Engineer: The target is a bacterial acyl-CoA thioesterase of the YbgC/FadM family.

Target sequence: MNDRIDIKIYYEDTDCGGVVYYANYLGYLERARTEYLENRGVSMVRLMAEGFSFVVVHVDISYSLPAKYGDIISVYSEIENATKATITFNHKVVKEQSDDIIATASVRLACVGNNMKPRRINSDILRALR

Starting minibinder: QLFSFMKFSDEQLELLEEYLEMVEEVVEEFDEEDEDDDDNEEEDDIRLQEMFDEAERKMPGKGDDAEAAQQFLKRLQERFEELRQ

Here is the predicted structure of the unmutated complex.
Amino acid sequence: MNDRIDIKIYYEDTDCGGVVYYANYLGYLERARTEYLENRGVSMVRLMAEGFSFVVVHVDISYSLPAKYGDIISVYSEIENATKATITFNHKVVKEQSDDIIATASVRLACVGNNMKPRRINSDILRALR
Amino acid sequence: QLFSFMKFSDEQLELLEEYLEMVEEVVEEFDEEDEDDDDNEEEDDIRLQEMFDEAERKMPGKGDDAEAAQQFLKRLQERFEELRQ
């Protein structure tokens, strides 16, 4: 399975100085997690229809280098830890051409039901993520 | 994930942060119990929801703030149901 997505940086991603807004990186990480999960048969749309959703309860992100208009960046994802109640992802964002590290992150997810109260992560999901 | 498509005011963001902190505390406490032997999903869900309900009741009494948090939670539940359909 390919645990990487590539994102081309357009003007809409950047500020007046041509660098990516820091907040946009969280969106790139979310895309990467969605693809990671879908590649393993865990569909966010299907889970939501069944009354389950993941919420981000913790984010730790460090920025080292900016990305600029015209860059292609790669977001790598891996699961650091998965329990009955949480999944923790590690992400690394690099500039594709040079492998320079742009950002690193740790993101913890919890599962909630339609009543917005926490729920455990299904055994089938945990098995699919192994 | 769930909230990625929602826009929140500054006040709503503060309420959201408080909610997510409570969820985080509950799930971390649940994981510390270590439930290794018995993988009963229904019992685990009941326990998690009881822990969340208890945490919600123990929040410092703020009067107006507590009512606002309850209304915000209800609004989140309504939006989740809308997205599910």

How does the binder sit?

Analyst: All structures and binding effects here are computed; none are measured. The binder has three helices. Helix 1 crosses the target's strands at V55, V57 and R108 and reaches its T83–T86 stretch. Helix 2 follows the target's K117–R120 loop, offering acidic side chains to the basic residues, while helix 3 rests against the target's N115 and M116. The binder's N-terminal tail pairs its backbone with the target's F54.

Engineer: The first candidate has Q70->R and E81->L in helix 3. Q70 has no lasting target contact, and E81 grazes the target's N114. What happens?

Analyst: It outperforms the start in silico and becomes the running best. R70 hydrogen-bonds to the target's N115 backbone and lies against M116 and K117, despite the latter's like charge. L81 meets the target's M48. Added nonpolar contact may explain the gain, though neither edit is tested alone.

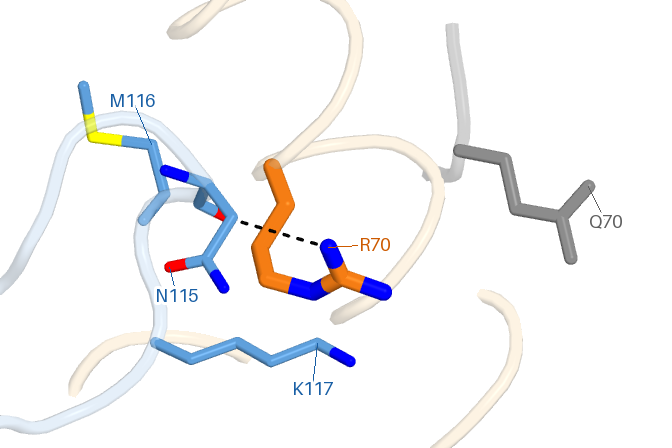
Q70->R near the target's N115, M116 and K117, with the old side chain gray, the new one orange and target residues blue. Only one of the repeated predictions is pictured each time, with dashes for its possible hydrogen bonds; the text goes by what most predictions agree on, which may be fewer bonds.

Engineer: What about L48->V and K74->R? In helix 2, L48 rests on the target's P118, R119 and R120; in helix 3, K74 touches its N115.

Analyst: Predicted binding is far weaker, with no reliable placement of the binder. Valine is shorter and less suited to helices, so it may fit that loop poorly, but R74 could contribute.

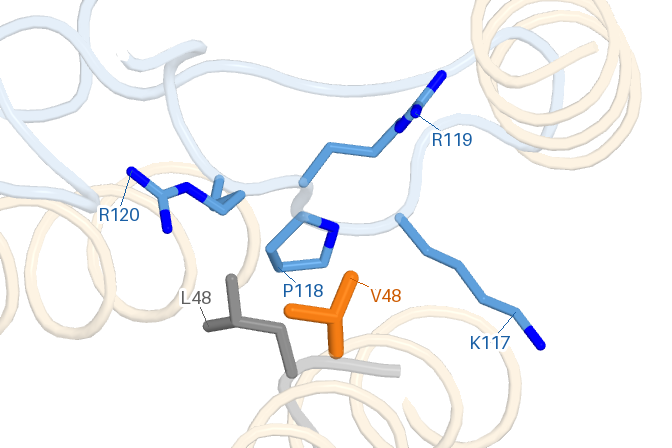
L48->V beside the target's K117 through R120.

Engineer: Take E24->V and D44->G. E24, in helix 1, touches the target's V57 and salt-bridges R108. D44, in helix 2, bridges its K84 and R120.

Analyst: These are expected to reduce affinity sharply, and the pose becomes uncertain. Both remove acids that face positive charges, and glycine may also loosen the helix.

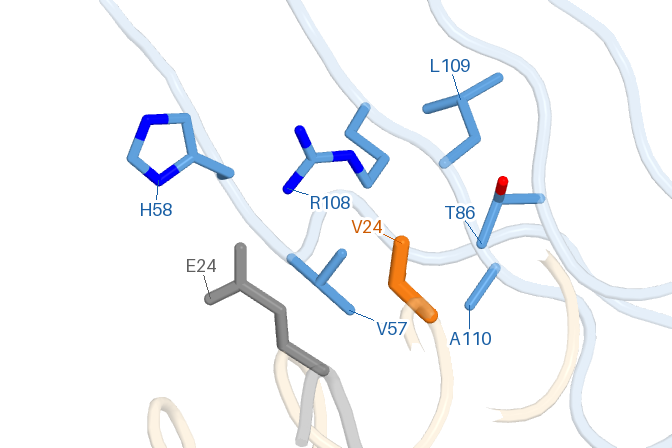
E24->V near the target's V57 and R108.

Engineer: How do Q1->Y, S4->T and L73->Y fare? In the tail, Q1 hydrogen-bonds to the target's R33 and T34 and touches F54, while S4 bonds to its E30. Helix 3's L73 contacts the target's M116.

Analyst: Predicted affinity is lower. T4 and Y73 keep their partners, but Y1 moves to the target's E30. Losing the glutamine's contacts is one possible cause.

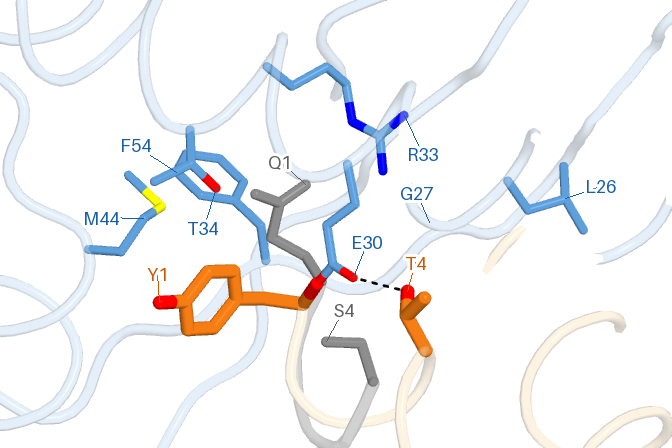
Q1->Y and S4->T near the target's E30, R33, T34 and F54.

Engineer: Consider E24->A, D31->E and L73->F. E24 pairs with the target's R108, helix 1's D31 hydrogen-bonds to its T83, and L73 touches its M116.

Analyst: This candidate underperforms badly in silico. On the target, E31 adds contacts with A85 and T86, and F73 reaches V55. A24 still touches V57 but cannot bridge R108, a loss that may outweigh those additions.

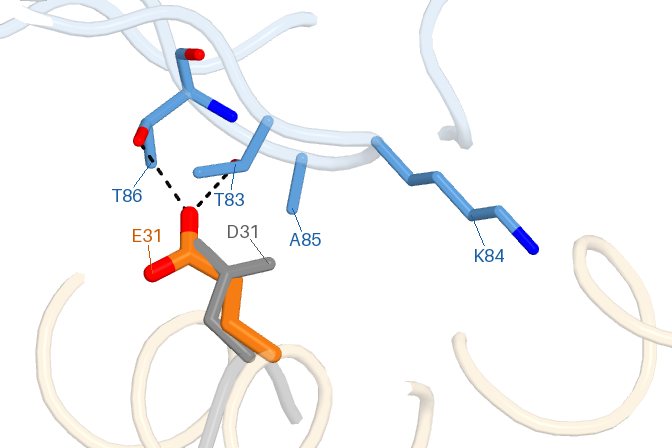
D31->E beside the target's T83 through T86.

Engineer: And Q1->D, D36->N and Q49->W? Q1 bonds to the target's R33 and T34, loop residue D36 brushes its K84, and helix 2's Q49 bonds to its N115 and touches K117.

Analyst: The set is predicted to be very damaging, leaving no dependable pose. Aspartate might be repelled by the target's E30, or tryptophan might crowd the loop; the cause is unresolved.

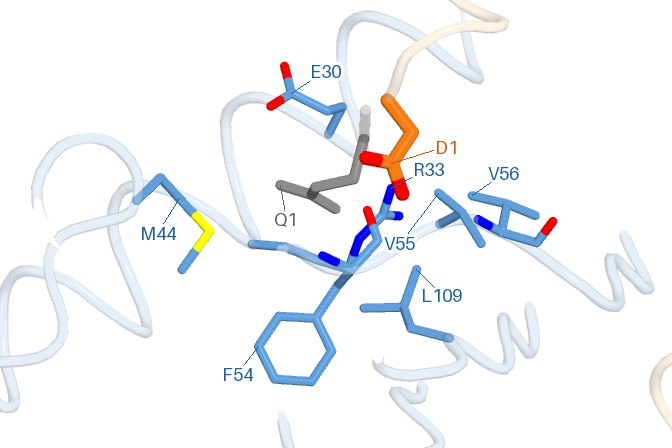
Q1->D near the target's E30, R33 and F54.

Engineer: Next are L2->I, D44->E and D45->W. The tail's L2 touches the target's S53, V55 and M116. D44 bridges its K84 and R120, and neighboring D45 bridges R119 and bonds to R120's backbone.

Analyst: Predicted affinity falls steeply, and no clear binding mode emerges. Tryptophan cannot replace D45's salt bridge, a plausible cost, although the subtler edits may matter too.

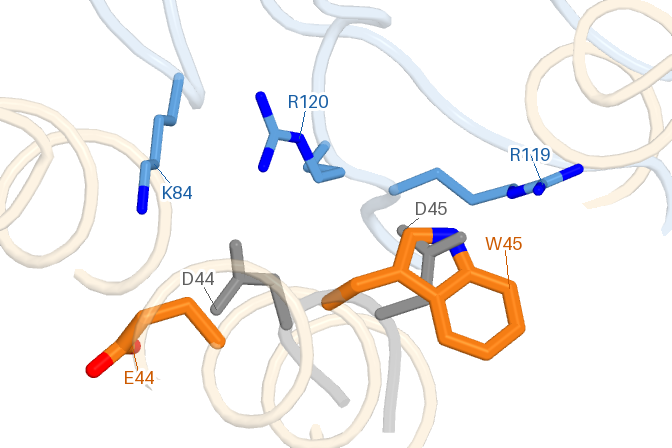
D45->W and D44->E near the target's K84, R119 and R120.

Engineer: What of E41->Q, D44->E and F52->Y, all in helix 2? E41 touches the target's R120 and bonds to S123, D44 bridges its K84 and R120, and F52 covers its K117 and P118.

Analyst: Although conservative, they are expected to reduce affinity greatly, and the placement is unreliable. D44->E appears in both this candidate and the previous one, hinting that length matters as well as charge, but it is never isolated.

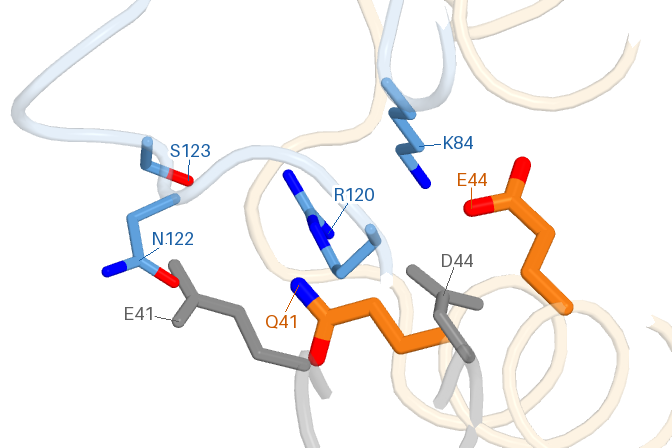
E41->Q and D44->E near the target's K84, R120 and S123.

Engineer: Suppose we take E24->D, E28->Q and F72->L. Both helix 1 glutamates bridge the target's R108, while F72 in helix 3 makes no steady target contact.

Analyst: Predicted binding is stronger, so these edits join the running best. D24 keeps the target's V57 and R108, Q28 only skims R108, and L72 stays off the interface. The binder's V23 gains the target's P118 and its F30 gains A85, though some tail contacts go. Helix 1 may sit more snugly, and an acid at 28 seems dispensable here.

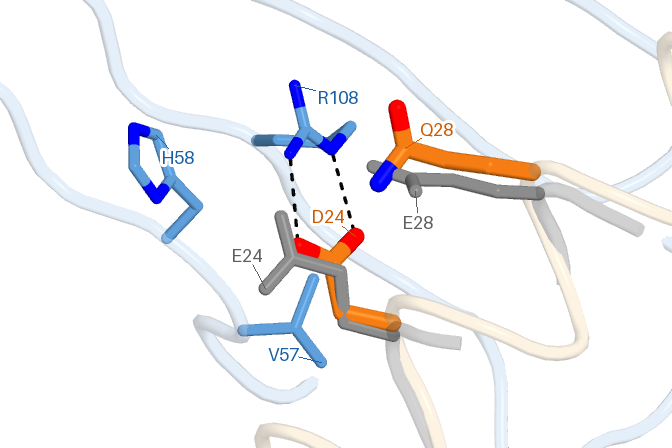
E24->D and E28->Q near the target's V57, H58 and R108.

Engineer: Do E21->D in helix 1 and M59->R in a loop matter? Neither original residue touches the target consistently.

Analyst: They are predicted to be tolerated, with about the same result, and the running best stands. D21 just grazes the target's V57 and R59 finds no partner, consistent with peripheral positions.

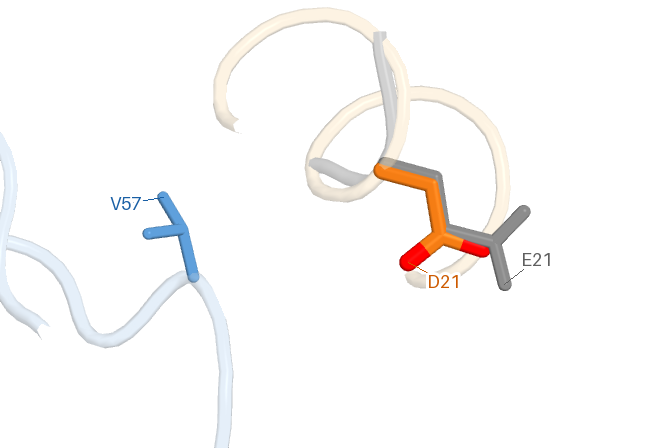
E21->D beside the target's V57.

Engineer: How about F52->I and L81->M? F52 covers the target's K117 and P118, and L81 meets its M48.

Analyst: The pair underperforms the running best in silico. Both keep their partners, but the binder's Y19 loses its hydrogen bond to the target's M116 backbone, and helix 2 loses some contact with R119 and R120. Altered side-chain shape may unsettle the fit along that loop.

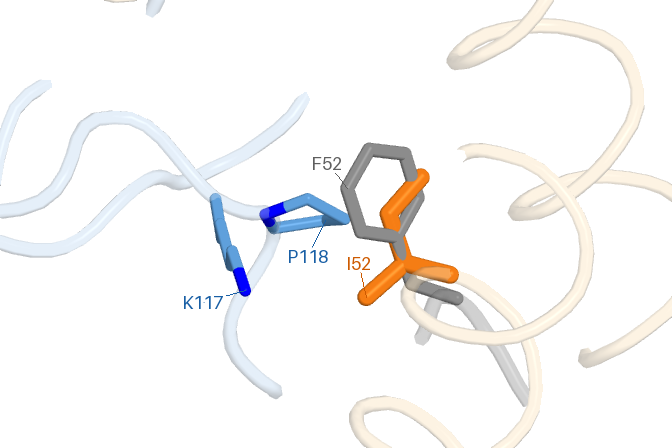
F52->I against the target's K117 and P118.

Engineer: Then L20->Y and F30->Y, in helix 1? L20 lightly touches the target's V55 through V57, and F30 rests on its A85.

Analyst: Binding is predicted to be weaker. Y20 lies against the target's V55 and Y30 retains A85, so the contacts offer no clear explanation.

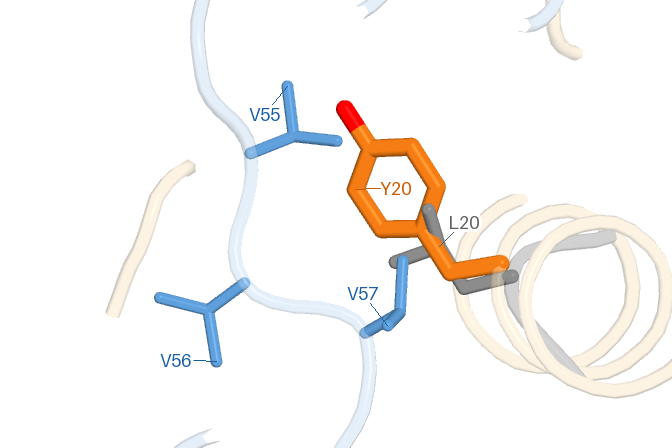
L20->Y near the target's V55, V56 and V57.

Engineer: Another candidate has Y19->P, R70->A and L81->N. Y19, in helix 1, bonds to the target's M116 backbone, R70 lies along its M116 and K117, and L81 meets its M48.

Analyst: Predicted affinity is much lower. The binder shifts, and none of the new residues holds a steady target contact. Proline may also distort helix 1, so the blame cannot be assigned to one position.

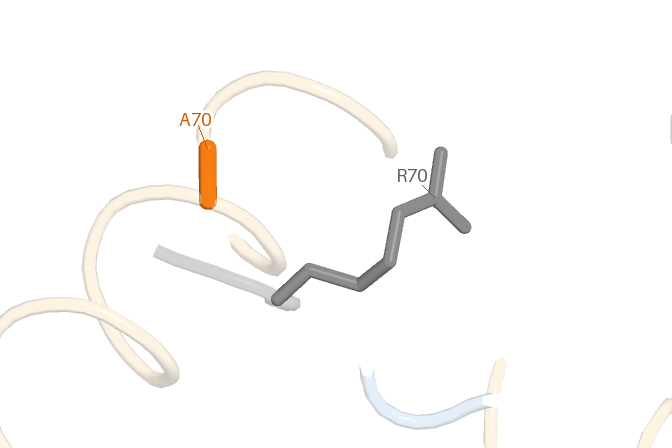
R70->A, with no target residue close enough to be drawn.

Engineer: What follows from D24->N, D38->S and F52->H? D24 bridges the target's R108, loop residue D38 brushes its K84, and F52 covers its K117 and P118.

Analyst: In silico this does far worse, with no trustworthy pose. Asparagine keeps aspartate's size without its charge, and histidine puts a polar ring on a nonpolar contact. Either could be costly.

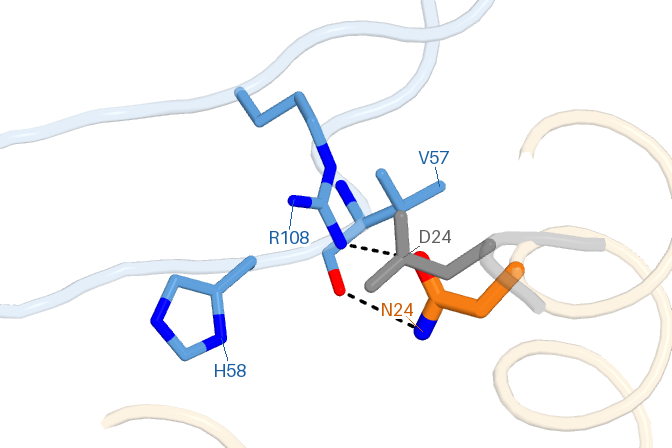
D24->N near the target's V57, H58 and R108.

Engineer: And Q49->P with R70->E? Q49 now rests on the target's R119, and R70 sits by its M116 and positively charged K117.

Analyst: The combination is predicted to be severely damaging, and the binder has no settled position. Glutamate might seem a better match for the target's K117, but proline probably disrupts helix 2, obscuring any effect of the charge reversal.

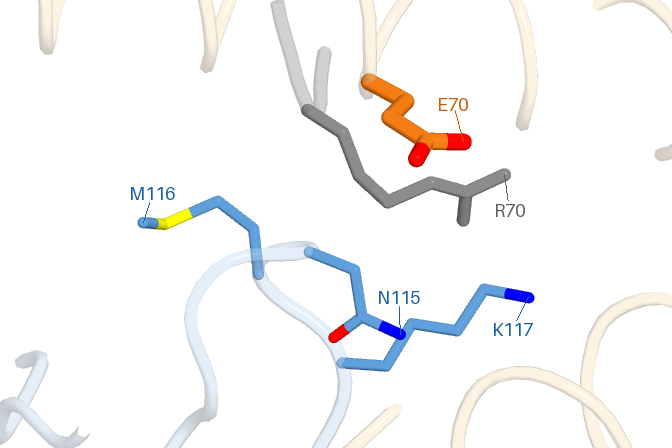
R70->E near the target's N115, M116 and K117.

Engineer: Take D24->L and Q49->W. D24 touches the target's V57 and bridges R108; Q49 touches its R119.

Analyst: Expected affinity drops markedly. L24 keeps the target's V57 without the salt bridge, while W49 retains R119 and bonds to P118's backbone. Nonpolar contact seems a poor substitute for the acid at 24, though tryptophan may share responsibility.

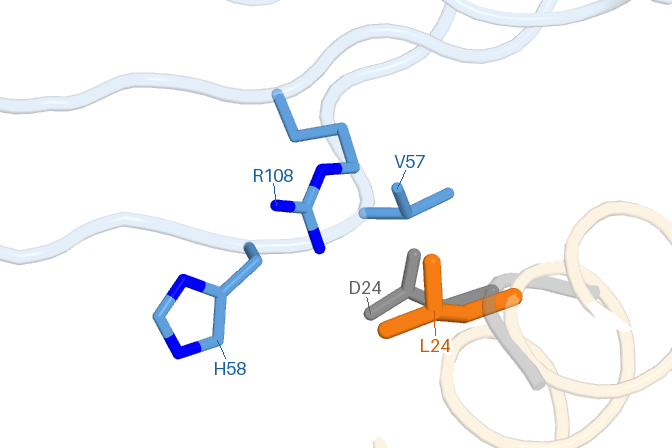
D24->L near the target's V57, H58 and R108.

Engineer: What about L20->V, D24->P and L81->M? L20 skims the target's V55 through V57, D24 pairs with its R108, and L81 meets its M48.

Analyst: Predicted binding is much weaker, and the pose is in doubt. Proline removes the charge and a backbone hydrogen-bond donor within helix 1, making it the likeliest cause.

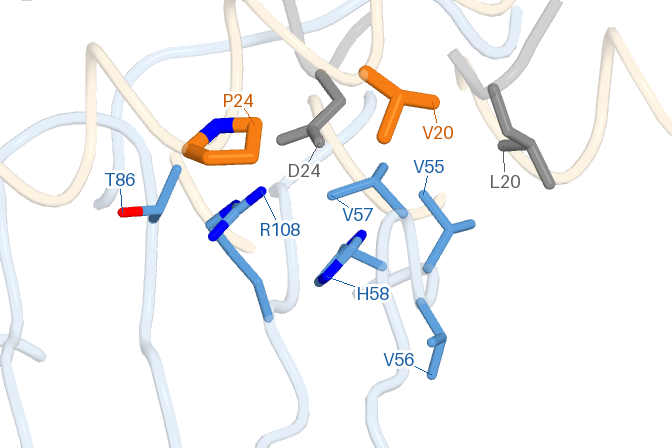
D24->P and L20->V near the target's V55 through H58 and R108.

Engineer: Consider D31->N, D34->T and F80->W. D31 bonds to the target's T83 and T86, loop residue D34 bridges its K84, and helix 3's F80 now lacks steady target contact.

Analyst: Predicted affinity is essentially unchanged, so the edits are not kept. N31 preserves both threonine bonds and adds the target's A85 backbone. T34 gives up the salt bridge, while W80 reaches the target's E30, M44 and M48. Gains and losses may cancel.

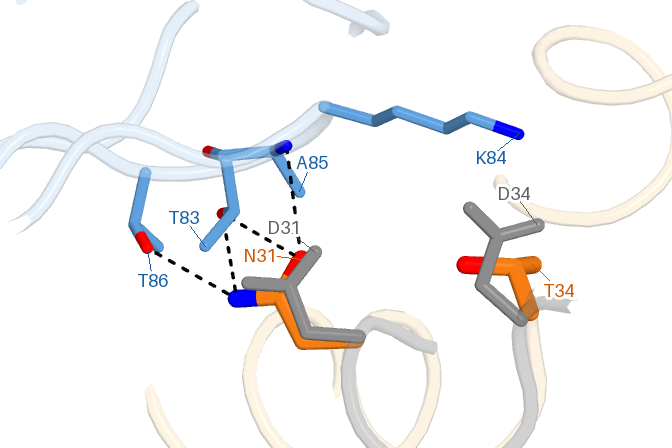
D31->N and D34->T beside the target's T83 through T86.

Engineer: Which design is best overall?

Analyst: The one carrying Q70->R, E81->L, E24->D, E28->Q and F72->L. It outperforms the start in silico, with a confidently modelled interface.

Final sequence: QLFSFMKFSDEQLELLEEYLEMVDEVVQEFDEEDEDDDDNEEEDDIRLQEMFDEAERKMPGKGDDAEAARQLLKRLQERFLELRQ

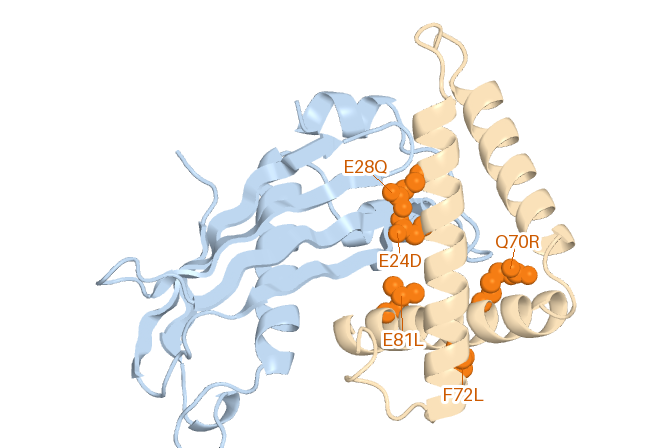
The final complex, with the target pale blue, the binder pale orange and side chains that differ from the start as orange spheres.

Engineer: What does this target want from a binder?

Analyst: The predictions favor acids facing its basic residues: binder D24 at R108, D44 at K84 and R120, and D45 at R119. Position 24 has the most support, since every candidate lacking an acid there fares far worse. Position 31 appears to need hydrogen bonding to the target's threonines more than charge.

They also favor well-fitted nonpolar contacts: binder V23, L48 and F52 around the target's P118, V27 and F30 at its A85, and L81 at its M48. Around the target's M116, the preferred design has R70 and L73, with Y19 bonding to the backbone.

The predictions argue against prolines in these helices, tryptophan at binder position 49, and even modest changes to D44 or F52. Because edits always come in groups, each single-position preference remains an inference.